# Shaping a minibinder against a Streptomyces primase/polymerase domain protein

The target was a DNA primase/polymerase bifunctional N-terminal domain-containing protein from Streptomyces.

Target sequence: MPTNALPWTLPADCSVRMLPAGRWWDAVHVPRALGEHALRLLGDATGAVIDDPGGKRLAWLVEPGAADLWDMSRLPRVELRGSATFIYVPGVDRTEGPGVHWRVPLAPGRYLTEPAFLLAVLQMATRVAR

Starting binder sequence: MALEKVKKIIEAYVEDKKKKVKNGYFYGPGKYDDFVFNKIKFKLAMQISPIIEEKFPNLDQEEWYEISDYIFELLKEVIKLLKEFIKKLQ

All structures and binding effects described here were predicted by computation, not measured in a laboratory.

## The binder's second and third helices

The first step put glycine in place of the binder's Ala45, which rested against target Met124. The variant showed reduced predicted binding, and the starting design remained the current lead. No reliable bound arrangement emerged. Glycine removed a methyl group and tends to loosen helices, and either effect could have contributed.

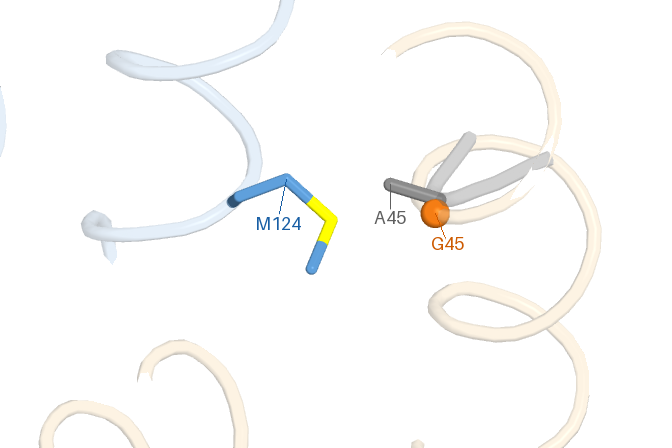
Glycine in place of Ala45, overlaid on the earlier pose near target Met124, with the old side chain gray, the new residue orange and the target blue. These views use one predicted model apiece and draw its polar contacts as dashes; the text goes by what most predictions agree on, which may be fewer bonds.

Next came glutamate in place of Asp69, which formed a salt bridge with target Arg40. The expected effect was that binding got neither stronger nor weaker, so aspartate stayed. The longer side chain kept the bridge and hydrogen-bonded to target His37. Elsewhere, binder Ser68 gained contact with target Leu41 while binder Trp64 lost target Ala125, so gains and losses may have cancelled.

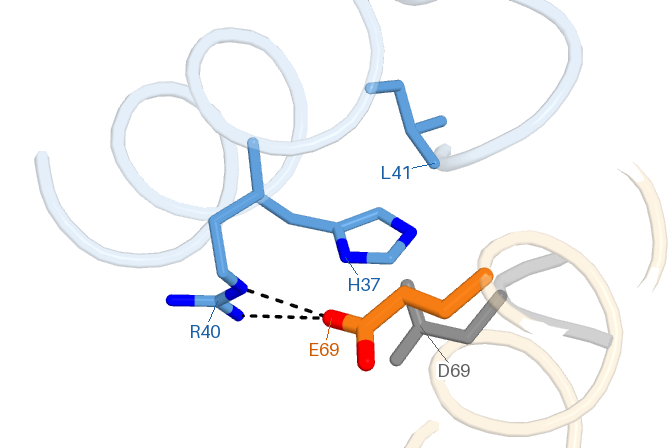
Glutamate in place of Asp69, with target His37, Arg40 and Leu41.

The third step put glycine in place of Pro50, a second-helix residue with no lasting target contact. The prediction was that recognition of the target would continue essentially unaltered, and the change was dropped. Glycine did not engage the target either.

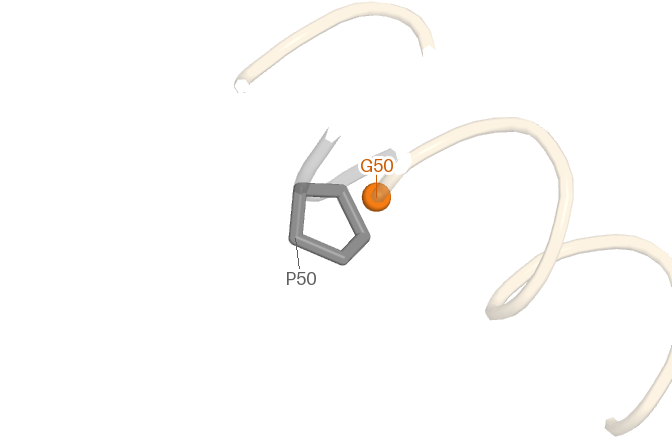
Glycine in place of Pro50, with no target residue close enough to draw.

Four changes then came together: tryptophan in place of Phe42, leucine of Pro57, methionine of Gln61 and glutamine of Asp69. Phe42 sat among target Leu42, Ala45, Phe117, Ala120 and Val121, while Pro57 had no regular partner. Gln61 hydrogen-bonded to the backbone of target Ala125, and Asp69 paired with target Arg40.

The set made predicted binding far weaker and was discarded. The variant could not be placed with confidence. Tryptophan may have been too large for the hydrophobic site, and glutamine lacked the charge for a salt bridge, but no change was isolated.

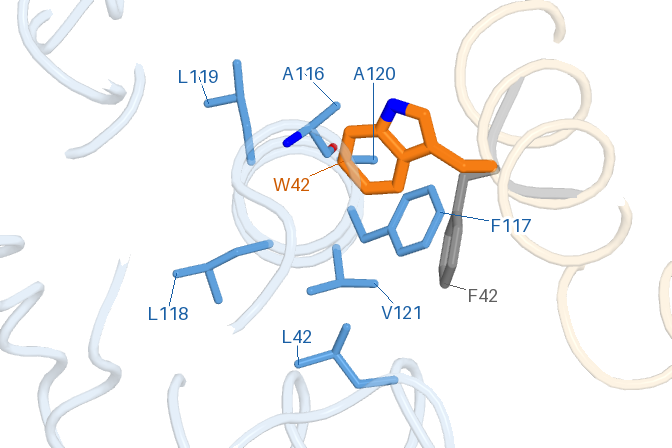
Tryptophan in place of Phe42, overlaid on the earlier pose among target Leu42, Phe117, Ala120 and Val121.

## The target helix from Phe117 to Met124

The next step put leucine in place of Met46, which lay against target Ala120, Gln123 and Met124. This was predicted to be a better binder, and it became the current lead. Leu46 kept target Ala120 and Met124 but left Gln123, and binder Asp69 gained contact with target His37. A compact, less flexible hydrophobic side chain may have settled more readily on this patch.

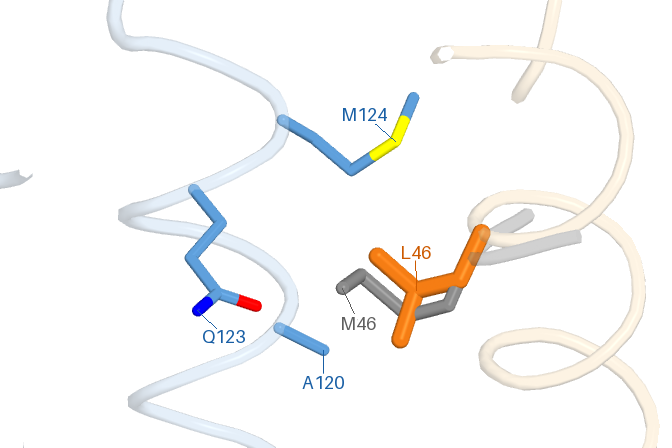
Leucine in place of Met46, with target Ala120, Gln123 and Met124.

Serine was then tried in place of Phe35, whose ring met target Glu114 and Phe117. With serine introduced, computed affinity fell sharply, and phenylalanine stayed. Ser35 only grazed target Phe117, suggesting that a small polar group could not replace the ring's broad nonpolar surface.

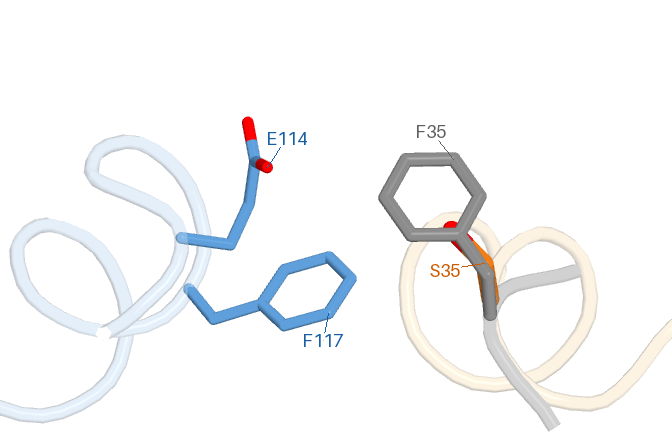
Serine in place of Phe35, with target Glu114 and Phe117.

A paired step put arginine in place of Lys39, which by then only brushed target Phe117, and isoleucine in place of Phe72, which touched target Leu41, Val121 and Met124. The variant showed improved predicted binding, and both changes were carried forward.

Arg39 lay against target Phe117, while Ile72 kept target Leu41 and Met124. Binder Ser68 reached target Leu41, and binder Asp69 hydrogen-bonded to target His37. In exchange, binder Leu46 and Ser49 left target Met124, and binder Gln61 lost a bond to the backbone of target Arg127. Arginine's flat charged group suits aromatic rings, and a smaller residue at 72 may have eased packing, so either could have helped.

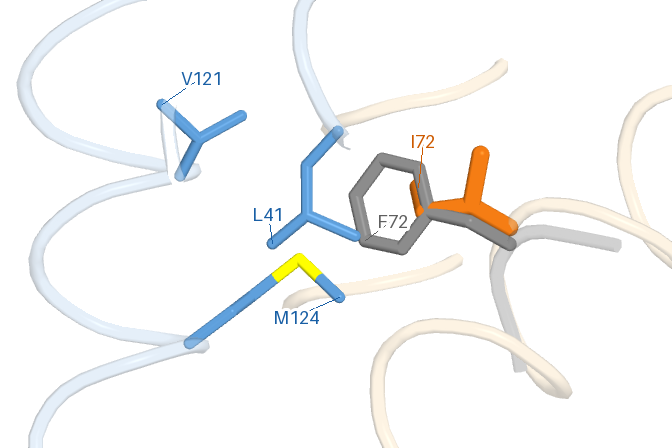
Isoleucine in place of Phe72, with target Leu41, Val121 and Met124.

## Between target His37 and Met124

Threonine went in place of Ser68, which hydrogen-bonded to target His37 and touched Leu41. The effect was that predicted binding got stronger, and this became the current lead. Thr68 preserved those interactions and also reached target Met124. Its extra methyl group probably filled a small space, outweighing contacts lost between binder Phe42 and target Ala120 and between binder Trp64 and target Ala125, as well as binder Asp69's hydrogen bond to target His37.

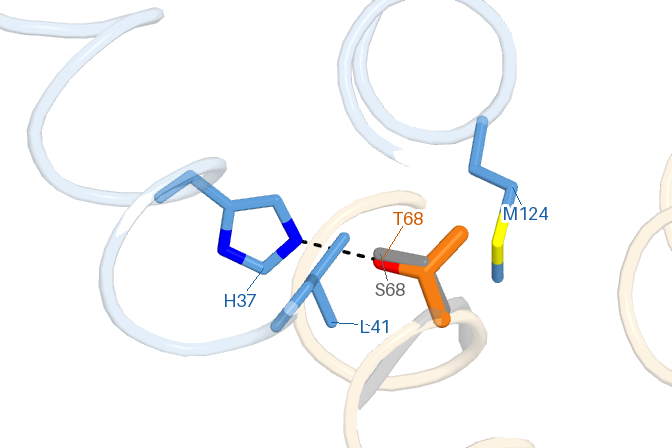
Threonine in place of Ser68, with target His37, Leu41 and Met124.

The same position then received tyrosine in place of Thr68, the neighbour of target His37, Leu41 and Met124. Recognition was predicted to deteriorate greatly, so threonine stayed. Tyr68 still touched target Leu41 and Met124 but lost the bond to His37, and binder Glu53, Gln61 and Trp64 lost their hydrogen bonds to the target backbone. The large ring probably wedged the surfaces apart.

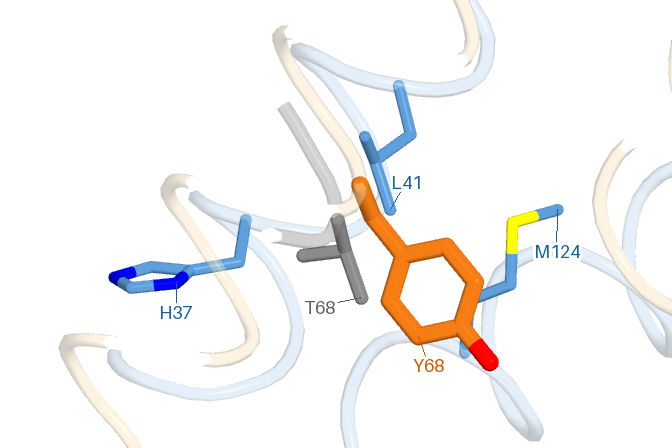
Tyrosine in place of Thr68, with target His37, Leu41 and Met124.

## The flanks and centre of the interface

One step combined histidine in place of Phe35, arginine of Glu53, aspartate of Glu54 and leucine of Ile72. Phe35 met target Glu114 and Phe117, and Ile72 met target Leu41 and Met124. Glu53 formed a salt bridge with target Arg74 and bonded to the backbone of Val128, whereas binder Glu54 had no lasting contact.

Together they made modelled binding much weaker, and none was kept. No dependable complex was obtained. Reversing the charge at 53 may have repelled target Arg74, though the other changes could also have been responsible.

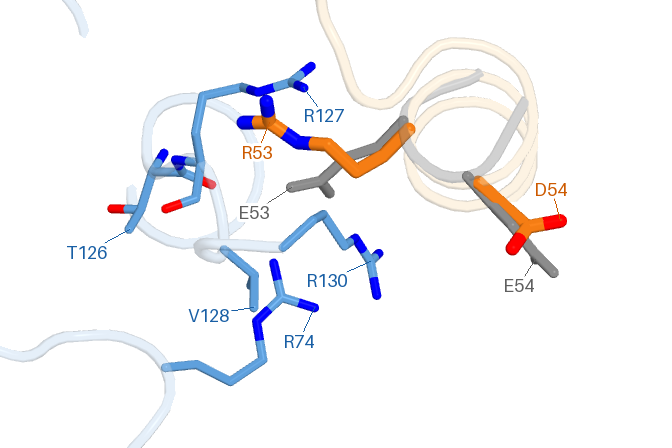
Arginine in place of Glu53 and aspartate in place of Glu54, overlaid on the earlier pose near target Arg74, Arg127, Val128 and Arg130.

Another step put aspartate in place of Tyr65 and valine in place of Pro57, Ile71 and Ile72. Tyr65 touched target His37, and Pro57 now had a backbone hydrogen bond with target Arg127. Ile71 skimmed target Met124, while Ile72 contacted it and target Leu41.

This was expected to be a far poorer binder than the current lead, and it was set aside. Its position on the target was uncertain. Shrinking several packing residues at once may have left the third helix too little nonpolar surface.

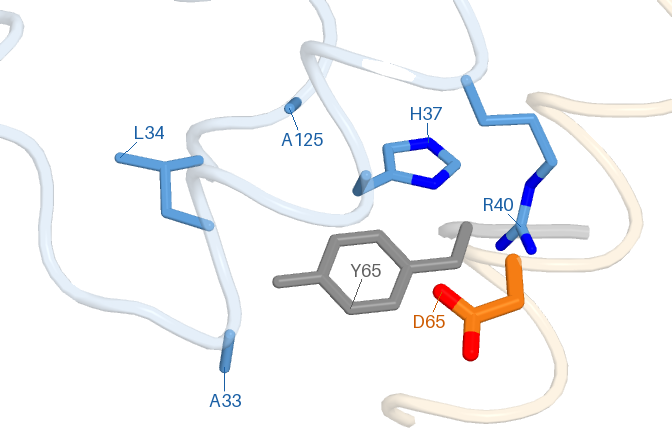
Aspartate in place of Tyr65, overlaid on the earlier pose near target His37, Arg40 and Ala125.

Alanine was next tried in place of Phe35, the partner of target Glu114 and Phe117. With alanine introduced, predicted affinity fell, and the change was rejected. Like serine, it hardly reached target Phe117. The milder penalty may have reflected alanine's nonpolar, helix-favoring character, but both results pointed to a need for a larger side chain.

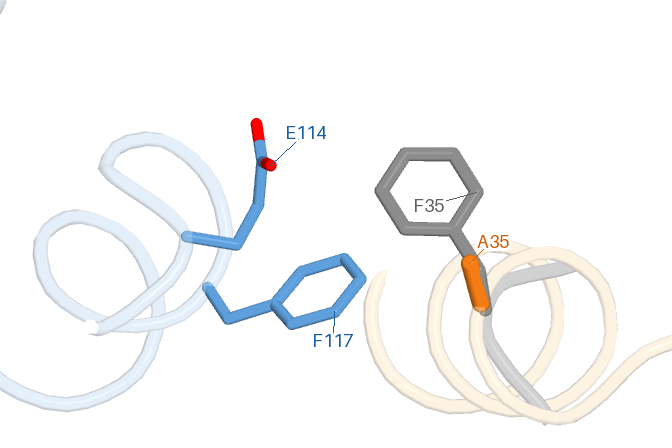
Alanine in place of Phe35, with target Glu114 and Phe117.

Methionine in place of Leu3 came with leucine in place of the binder's Lys41. Neither original residue consistently touched the target. The variant showed about the same predicted binding and was not adopted. The replacements also stayed out of contact, which probably explained the result.

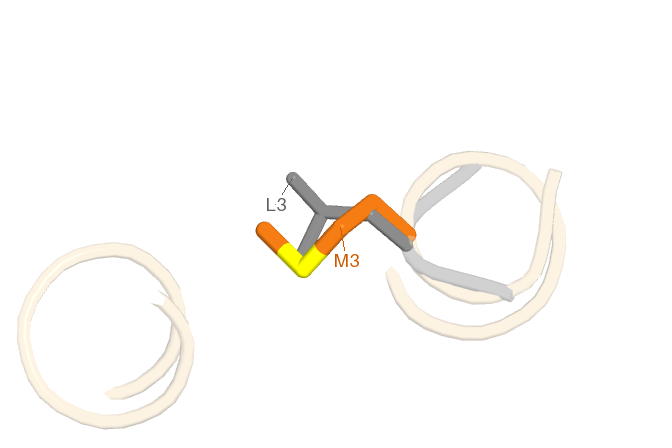
Methionine in place of Leu3, with no target residue near enough to show.

Lysine then went in place of Leu46, which rested on target Ala120. The effect was that predicted binding got much weaker, so leucine stayed. Lys46 made only glancing contact with target Gln123, and binder Gln61 lost its bond to the backbone of target Ala125. A charged group is costly to remove from water and probably suited this nonpolar patch poorly.

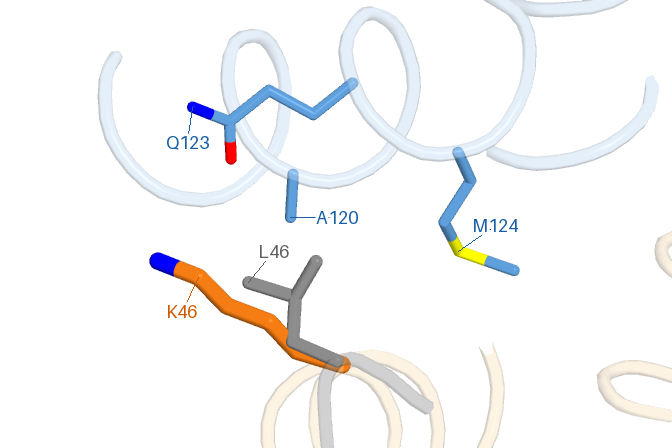
Lysine in place of Leu46, with target Ala120, Gln123 and Met124.

Tryptophan in place of Leu46, beside target Ala120, was paired with tyrosine in place of Trp64, which bonded to the backbone of target Met124 and lay against Arg127. Recognition was expected to deteriorate severely, and neither change was kept.

Trp46 retained target Ala120 and added a hydrogen bond to Gln123. Tyr64 kept the backbone bond but lost target Arg127, and binder Glu53 and Gln61 lost their bonds to the target backbone. Extra bulk at 46, a smaller ring at 64, or both may have disturbed the fit.

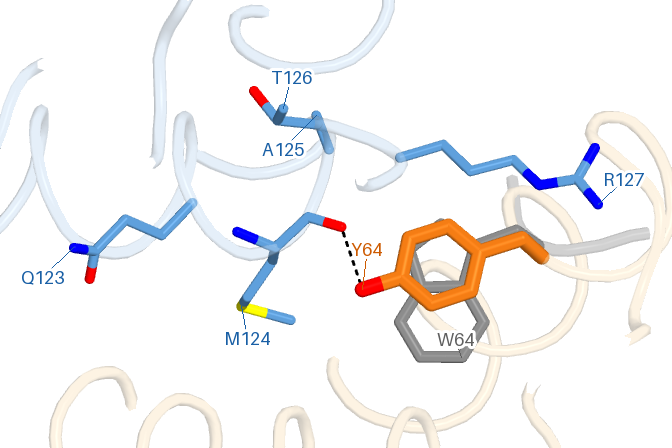
Tyrosine in place of Trp64, with the target stretch from Gln123 to Arg127.

## The loops and rim around the interface

The next step put leucine in place of Lys20, tyrosine of Pro29, asparagine of Lys31 and threonine of Val36, none of which held a target contact. The set made predicted binding weaker and was dropped. The new residues also stayed clear of the target, yet binder Gln61 lost its bond to the backbone of target Ala125. Direct contacts did not explain this; an effect on the binder's fold was possible.

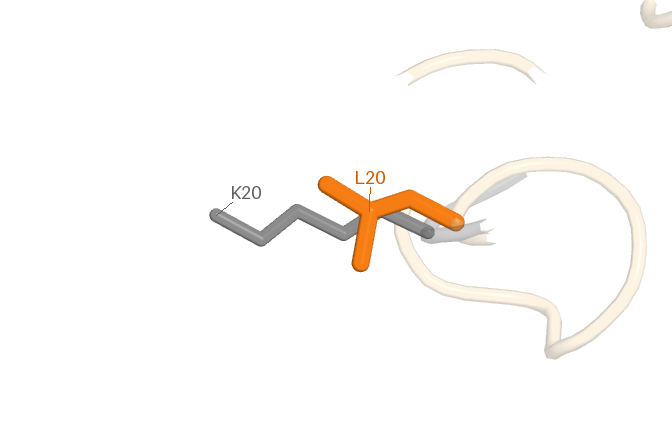
Leucine in place of Lys20, with no target residue within drawing range.

Methionine was tried in place of Pro57, the loop residue sharing a backbone hydrogen bond with target Arg127. The result was predicted to be a poorer binder than the current lead, so proline stayed. Met57 lay against target Arg130 instead, and binder Ser49 regained target Met124, but binder Gln61 lost its bond to target Ala125. Proline's rigidity may have held the loop in a useful shape.

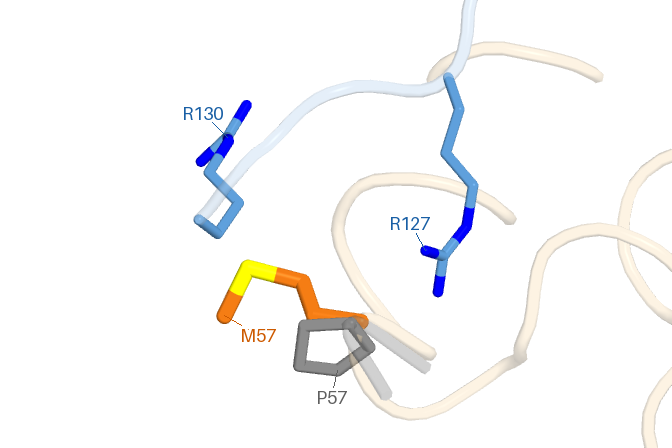
Methionine in place of Pro57, with target Arg127 and Arg130.

Another step put tyrosine in place of both Phe35 and Asn38, asparagine in place of Pro50, and aspartate in place of Gln61. Phe35 touched target Glu114 and Phe117, and Asn38 also met that ring. Pro50 had no regular partner, and Gln61 bonded to the backbone of target Ala125. With these introduced, computed affinity rose, and the variant became the current lead.

Tyr35 preserved the old ring's contacts. Tyr38 spread across target Asp44, Ala45 and Phe117, hydrogen-bonding to Asp44. Asp61 formed a salt bridge with target Arg127, while Asn50 remained unengaged. Binder Ser49, Glu53 and Thr68 gained packing against target Met124, Val128 and His37, respectively. Wider aromatic coverage and the new charge pair were plausible contributors, but their effects could not be separated.

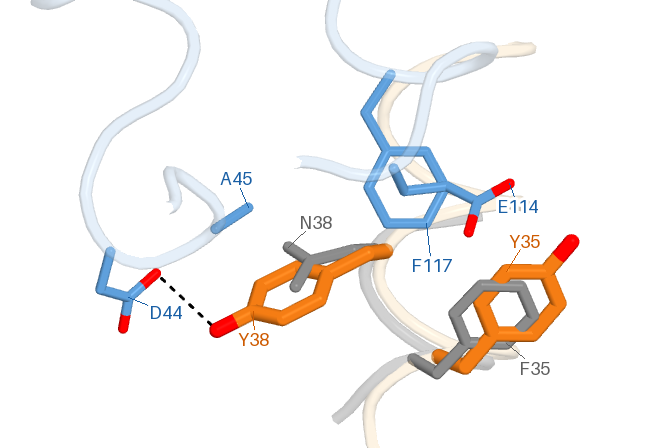
Tyrosine in place of Asn38 and Phe35, with target Asp44, Ala45, Glu114 and Phe117.

Lysine then went in place of Glu11 and Glu54, along with glutamate in place of Gln47 and aspartate in place of Asn50. Of these, only Glu54 touched the target, faintly, at Arg130. The variant showed essentially unchanged predicted binding and was not adopted. None of the new residues made a lasting contact, so these charges probably lay too far out to matter much.

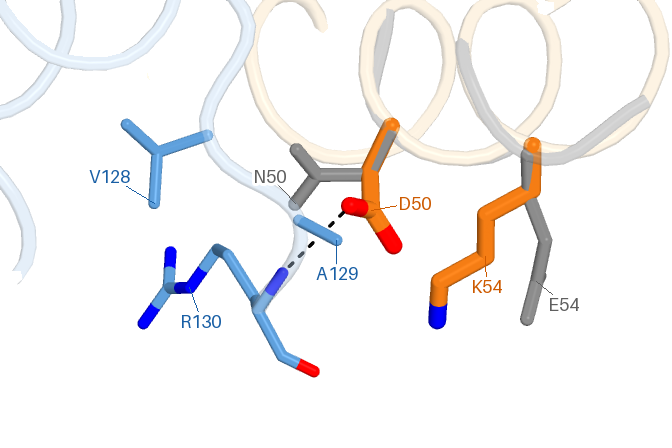
Aspartate in place of Asn50 and lysine in place of Glu54, with target Val128, Ala129 and Arg130.

## The whole interface

The best design carried Tyr35, Tyr38, Arg39, Leu46, Asn50, Asp61, Thr68 and Ile72. It was predicted to bind far better than the start, with a confidently modelled interface.

Final binder sequence: MALEKVKKIIEAYVEDKKKKVKNGYFYGPGKYDDYVFYRIKFKLALQISNIIEEKFPNLDDEEWYEITDYIIELLKEVIKLLKEFIKKLQ

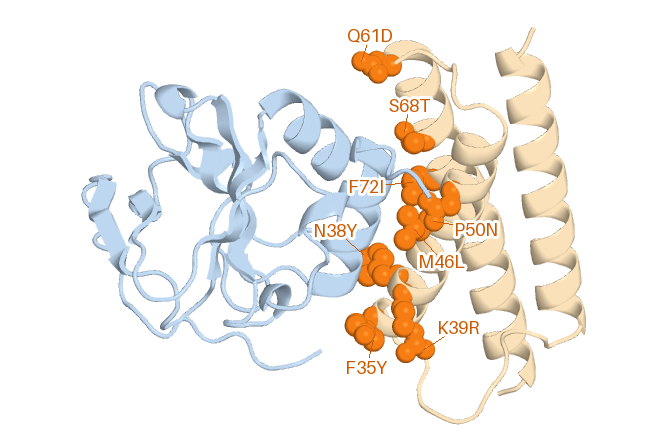
The final complex, with the target pale blue, the binder pale orange and side chains that differ from the start as orange spheres.

The predictions favored a cluster of rings around target Phe117: phenylalanine or tyrosine at binder position 35, tyrosine at 38 and phenylalanine at 42, with arginine at 39 alongside. In the centre they favored modest side chains, with alanine at 45 against target Met124, leucine at 46 against target Ala120, and isoleucine at 72 against target Leu41. Threonine suited position 68, offering a hydroxyl to target His37 and a little nonpolar bulk.

Polar anchors completed the modelled interface. Binder Trp64 bonded to the backbone of target Met124, and binder Glu53 to that of target Val128. Aspartate at 61 paired with target Arg127, and either acidic residue at 69 paired with target Arg40. Support for binder Tyr35, Tyr38, Arg39, Asp61 and Ile72, and for retaining Phe42, Glu53 and Trp64, came only from combined changes.

The predictions argued against small residues at binder position 35, glycine at 45, lysine at 46, a bulky ring at 68 and the loss of Pro57. Changes confined to residues outside the interface brought no predicted gain, and variants that lost hydrogen bonds to the target backbone between Met124 and Val128 usually fared worse.